The target is a polyketide cyclase/dehydrase/lipid transport protein from Burkholderiales.

Target sequence: MANRSKSIQDIYTRKVGGETFQYNVTYTPGATVDWNARVYQDGELKGTPSGSVSHNVMTGKALSQFLVSYVEGIIERGLGIEE

Starting nanobody, numbered sequentially along the chain: EVQLVESGGRLVRTGGSLRLSCAASGFTFSTYPMGWFRQAPGKEREVVAAIFVGGGGTWHADSVKGRFTISRDNAKNTVYLQMNSLKPEDTAVYYCAAAARGQGFRSPGAYWGQGTQVTVSS

All structures and effects on binding are computed predictions, not measurements.

The mutant with threonine in place of binder Phe52 and serines in place of Gly102 and Gln103 shows far poorer predicted binding than the starting design. Originally, Phe52 in CDR2 rests on target Ile11 and Thr20, while the Gly102 backbone in CDR3 hydrogen-bonds to target Tyr12 and Thr13. The mutant has no reliable placement, so lost aromatic packing and a crowded loop are only possible explanations.

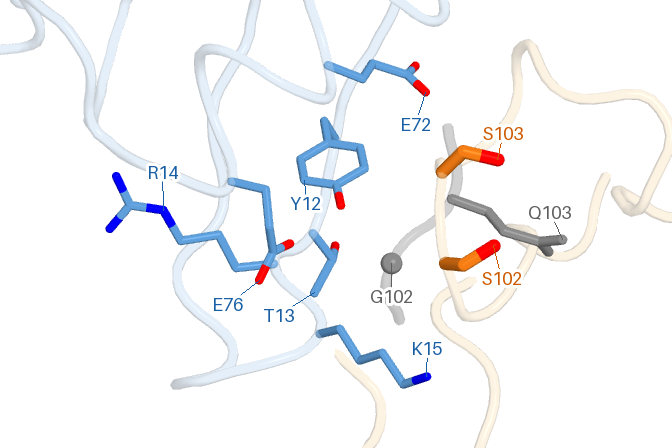
Serines in place of Gly102 and Gln103, overlaid on the earlier pose near target Tyr12 and Thr13, with old side chains gray, new ones orange and target residues blue. In every panel, a dashed line is a polar contact in that particular model; the text goes by what most predictions agree on, which may be fewer bonds.

As a result of asparagine in place of binder Pro33 and serine in place of Gly104, predicted affinity increases. In CDR1, position 33 trades packing against target Thr13 for a hydrogen bond to it. Gly104 offered only a backbone bond to target Glu72, whereas Ser104 bonds to target Asp10 and Glu72 and lies against Tyr12. Both new side chains suit polar partners, which may outweigh the contacts that binder Arg101 and Gly102 lose. This mutant becomes the current lead.

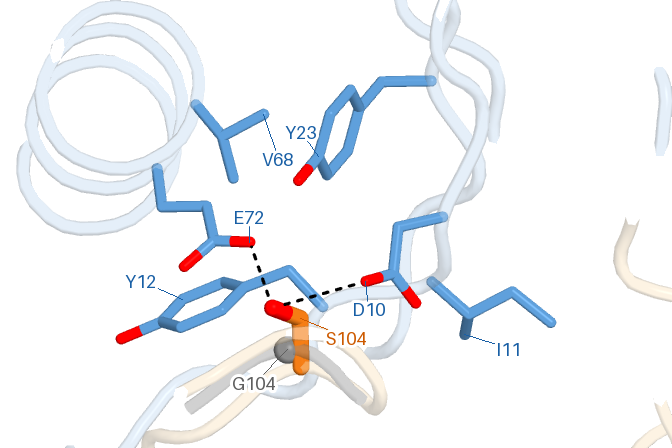
Serine in place of Gly104, near target Asp10, Tyr12 and Glu72.

If the current lead takes proline in place of Arg101, glycine in place of Gln103 and arginine in place of Pro108, it is expected to bind less strongly. Pro101 settles against target Thr13, which Arg101 only grazes, while CDR3 positions 103 and 108 stay marginal. These contacts do not explain the decline.

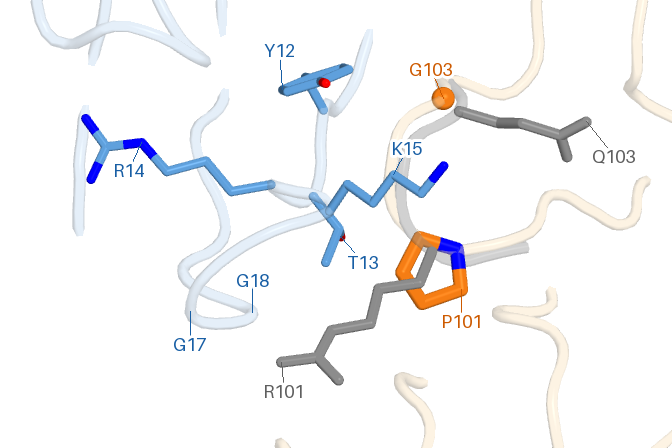
Proline in place of Arg101 and glycine in place of Gln103, near target Tyr12 to Lys15.

With proline in place of binder Arg101 and arginines in place of Gln103 and Pro108, modelled engagement of the target intensifies. Pro101 again meets target Thr13. Binder Ser104 gains bonds to target Tyr23 and, through its backbone, Glu72, giving up its bond to Asp10 and its packing on Tyr12. Only position 103 differs from the preceding mutant, so arginine is preferred to glycine there. Its contacts are faint, but it may restrain the loop or complement the charge of target Glu72. All three mutations are carried forward.

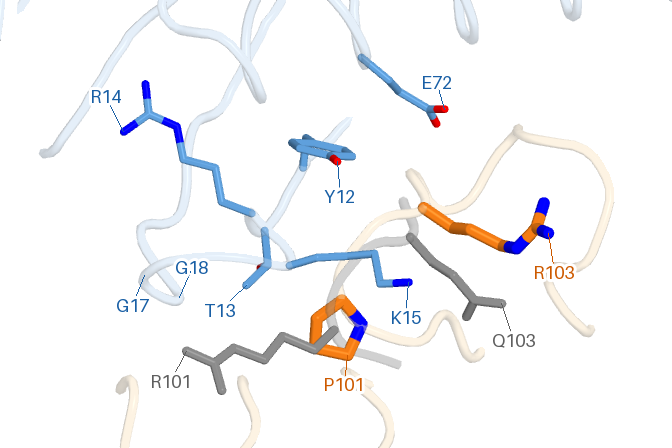
Proline in place of Arg101 and arginine in place of Gln103, near target Thr13 and Glu72.

In terms of binding, the mutant with glutamate in place of binder Pro101 and leucine in place of Ser104 is predicted to be severely impaired. No dependable complex emerges. Leucine cannot reproduce the serine hydroxyl's bonds to target Tyr23 and Glu72, and glutamate puts a charge where proline lay against target Thr13. Either could be responsible.

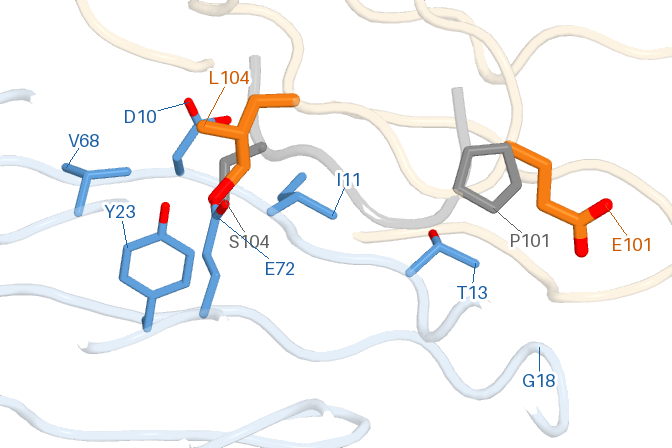
Leucine in place of Ser104 and glutamate in place of Pro101, near target Thr13, Tyr23 and Glu72.

For the mutant with tyrosine in place of binder Asn33, aspartate in place of Ser104 and lysine in place of Arg106, computed binding deteriorates sharply. Its position on the target is uncertain. Aspartate may be repelled by target Asp10 and Glu72, tyrosine may crowd target Thr13, and lysine may not preserve arginine's bond to the target Gln9 backbone.

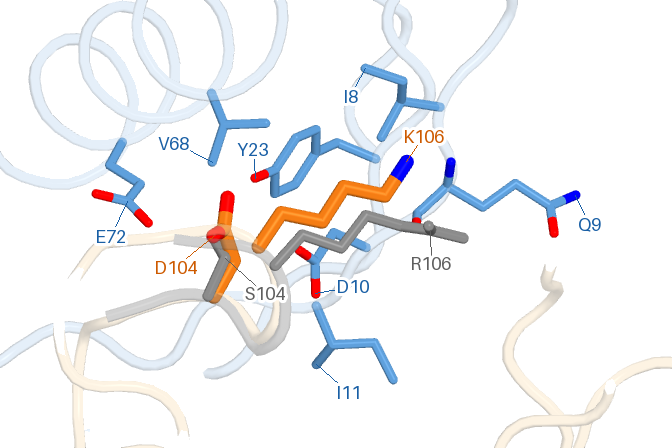
Aspartate in place of Ser104 and lysine in place of Arg106, overlaid on the earlier pose near target Gln9, Asp10 and Glu72.

The mutant with serine in place of binder Asn33 shows much poorer predicted binding. Serine is also polar, but apparently too short to keep the hydrogen bond to target Thr13. The effect reaches CDR3, where Ser104 regains its bond to target Asp10 but loses its hold on Tyr23 and its backbone bond to Glu72.

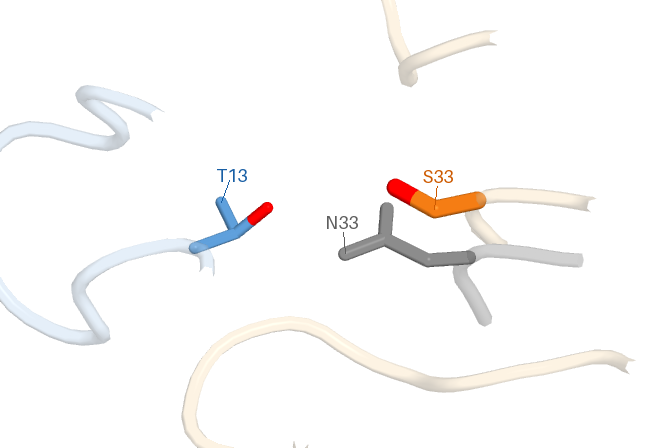
Serine in place of Asn33, beside target Thr13.

As a result of arginine in place of binder Pro101 and glycine in place of Arg103, predicted affinity decreases. Proline's packing on target Thr13 gives way to arginine bonds with the backbone of target Arg14 and Lys15, and Gly103 pairs with the target Thr13 backbone. Binder Ser104, however, again shifts away from target Tyr23, so the added bonds may come at the cost of a better loop arrangement.

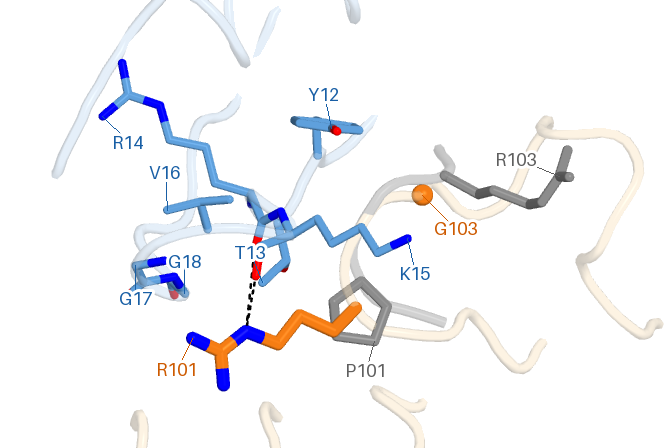
Arginine in place of Pro101 and glycine in place of Arg103, near target Thr13, Arg14 and Lys15.

If the current lead reverts to proline in place of Asn33 and glycine in place of Ser104, it is expected to bind far less strongly. The side chains that bond to target Thr13, Tyr23 and Glu72 are removed together, and no convincing binding mode remains. The other retained CDR3 mutations thus seem to depend on one or both of these polar residues.

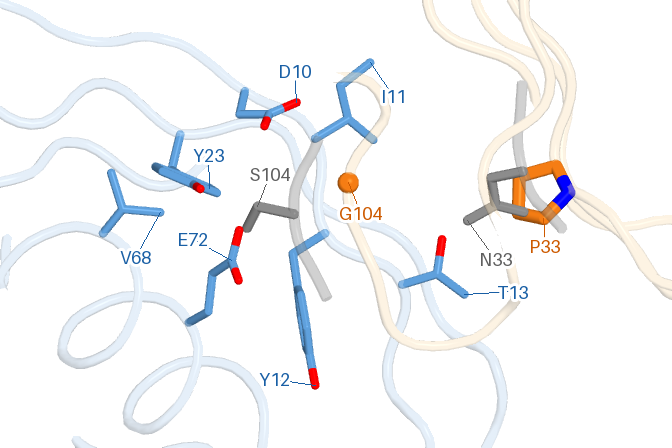
Glycine in place of Ser104 and proline in place of Asn33, near target Thr13, Tyr23 and Glu72.

With tyrosine in place of binder Phe52 and glycine in place of Ser104, modelled engagement of the target wanes. Tyr52 keeps the ring contacts with target Ile11 and Thr20 and adds a bond to Gln22, while binder Glu44 gains a salt bridge to target Lys6. Gly104 retains only the backbone bond to target Glu72. Losing the serine side chain plausibly outweighs the gains, although tyrosine is not tested alone.

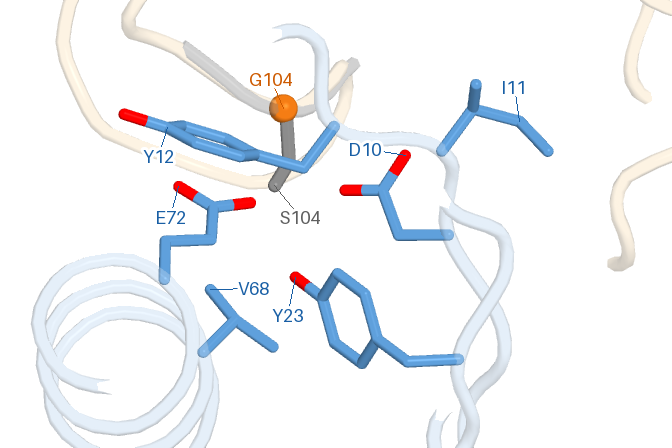
Glycine in place of Ser104, near target Asp10, Tyr23 and Glu72.

In terms of binding, the mutant with arginine in place of binder Phe52 and histidine in place of Phe105 is predicted to be greatly impaired. In the current lead, both phenylalanines press against target Ile11. More polar replacements presumably suit this aliphatic side chain poorly, but the modelled complex is too uncertain to show how.

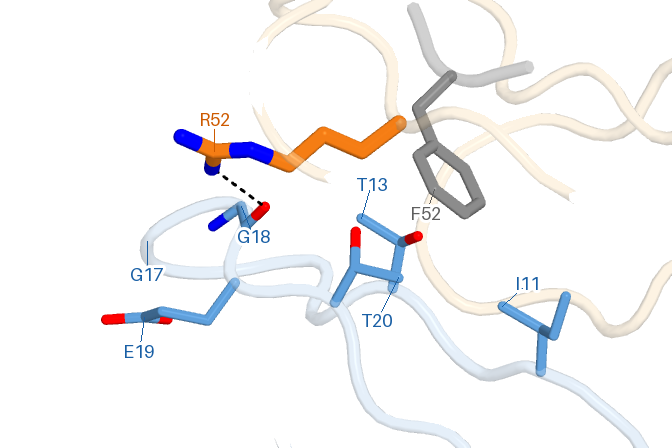
Arginine in place of Phe52, near target Ile11 and Thr20.

For the mutant with histidine in place of binder Trp59, leucine in place of Gly102 and tyrosine in place of Phe105, computed binding deteriorates steeply, and no trustworthy arrangement is found. Histidine offers less surface than tryptophan to target Ile11 and Gln22, leucine may obstruct backbone pairing with target Thr13, and tyrosine adds a hydroxyl near target Ile11. Their effects cannot be separated.

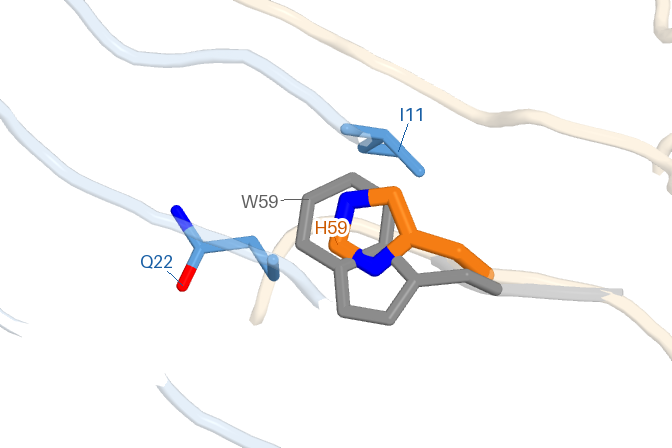
Histidine in place of Trp59, overlaid on the earlier pose near target Ile11 and Gln22.

The mutant with serine in place of binder Asn33, phenylalanine in place of Arg103 and asparagine in place of Arg108 shows far poorer predicted binding. Asn108 turns a glancing contact with target Gln65 into a hydrogen bond, while position 103 stays peripheral. The bonds from binder position 33 to target Thr13 and from Ser104 to target Tyr23 disappear, as with Ser33 alone, which may suffice to explain the result.

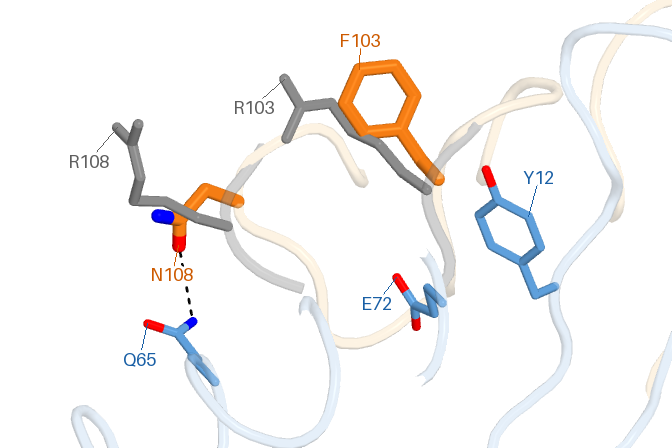
Phenylalanine in place of Arg103 and asparagine in place of Arg108, near target Tyr12, Gln65 and Glu72.

As a result of serine in place of binder Arg106, predicted affinity increases. Arginine lay against target Ile8 and Asp10 and bonded to the Gln9 backbone. Serine keeps the backbone bond to target Asp10 and adds one from its hydroxyl. In the framework, Glu44 gains a bond to the target Ser7 backbone and Val47 reaches target Ile11, suggesting that the smaller residue permits a closer fit, although binder Ser107 loses its bond to target Glu72. This mutant becomes the current lead.

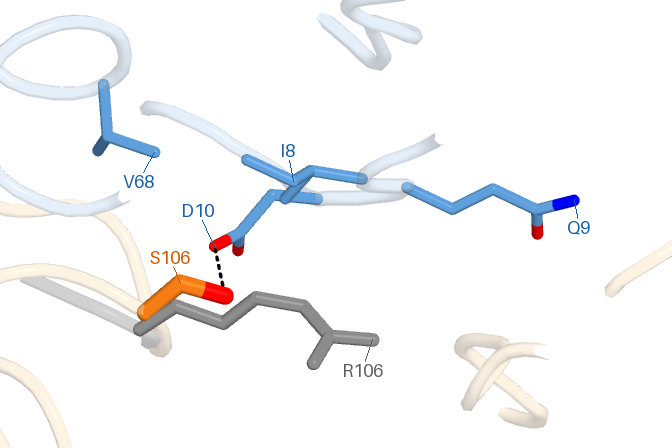
Serine in place of Arg106, near target Ile8, Gln9 and Asp10.

If this lead takes serine in place of Asn33, it is expected to bind much less strongly. The hydrogen bond to target Thr13 is lost again, this time without contact changes elsewhere. That strengthens the inference that the reach of the asparagine amide matters in itself.

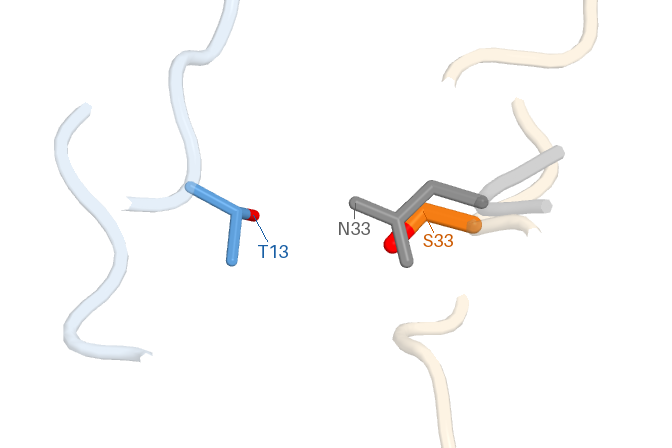
Serine in place of Asn33, next to target Thr13.

With aspartate in place of binder Ser107, modelled engagement of the target wanes drastically. Ser107 only skims the target helix at Gln65, Val68 and Glu72, yet the mutant cannot be placed with confidence. Repulsion between the new carboxylate and target Glu72 is a plausible cause.

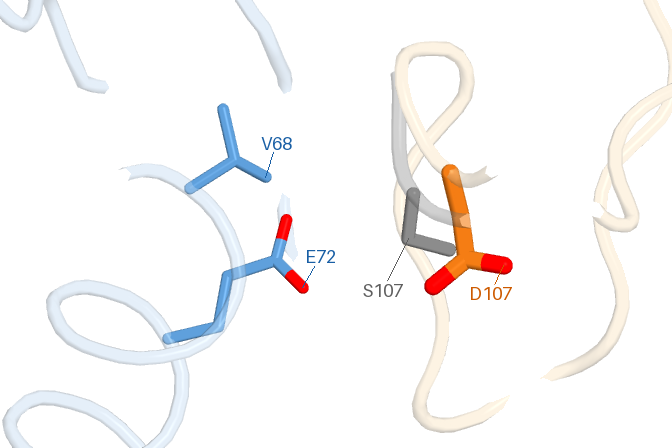
Aspartate in place of Ser107, near target Val68 and Glu72.

In terms of binding, the mutant with proline in place of binder Val53 and glycine in place of Arg103 is predicted to be heavily impaired. Gly103 takes over the backbone pairing with target Thr13 from binder Gly102, which now bonds to target Lys15, and binder Pro101 loses its packing. Glycine may let the loop slip along the strand. Position 53 makes no lasting target contact in either form, though proline could distort CDR2.

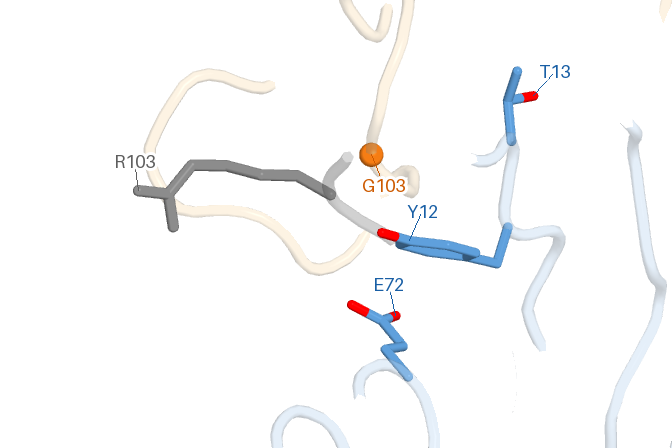
Glycine in place of Arg103, near target Tyr12, Thr13 and Glu72.

For the mutant with tyrosine in place of binder Phe105 and glycine in place of Ser106, computed binding deteriorates greatly. Tyr105 preserves phenylalanine's contacts with target Asp10 and Ile11, but Gly106 lacks the hydroxyl that bonded to Asp10. Binder Ser104 also loses target Tyr23 and its backbone bond to Glu72. A looser loop is one explanation, although tyrosine may contribute.

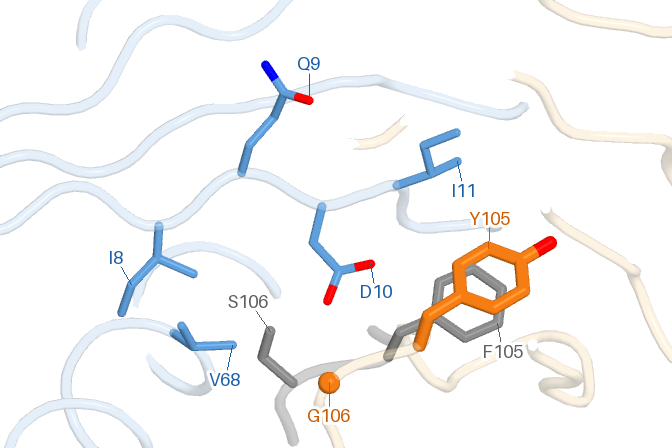
Glycine in place of Ser106 and tyrosine in place of Phe105, near target Asp10 and Ile11.

The best design overall carries Asn33, Pro101, Arg103, Ser104, Ser106 and Arg108. It is predicted to bind far better than the starting nanobody, with a confidently modelled interface.

Final sequence: EVQLVESGGRLVRTGGSLRLSCAASGFTFSTYNMGWFRQAPGKEREVVAAIFVGGGGTWHADSVKGRFTISRDNAKNTVYLQMNSLKPEDTAVYYCAAAAPGRSFSSRGAYWGQGTQVTVSS

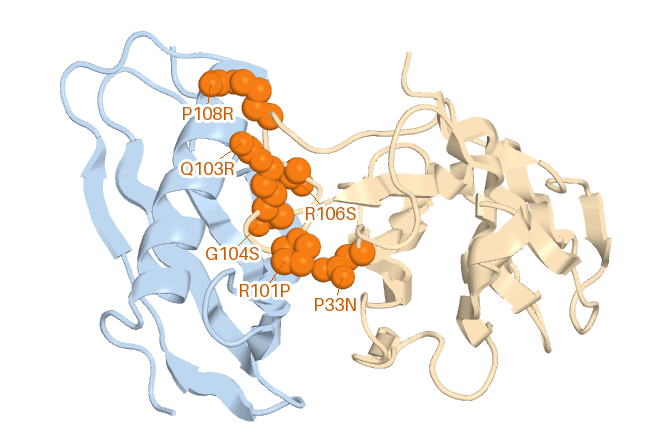
The final complex, with the target pale blue, the binder pale orange and side chains that differ from the start as orange spheres.

The predictions favor a binder whose CDR3 follows the target strand from Asp10 to Thr13, held by backbone bonds from binder Gly102, Phe105 and Ser106. Compact polar side chains reinforce this pairing: asparagine at 33 for target Thr13, serine at 104 for target Tyr23 and Glu72, and serine at 106 for target Asp10. Binder Val47, Phe52, Trp59 and Phe105 supply hydrophobic cover for target Ile11, and Pro101 rests on target Thr13. Arginine is favored over glycine at 103 despite little direct contact.

The predictions most clearly disfavor shortening binder Asn33 to serine and placing aspartate at 107, near target Glu72. On the weaker evidence of combined mutations, they also disfavor glycine, leucine or aspartate at 104, glycine at 106, a side chain at 102, and more polar replacements for the aromatics around target Ileu11's position. Extra hydrogen bonds elsewhere bring no predicted gain in mutants that disturb these central contacts.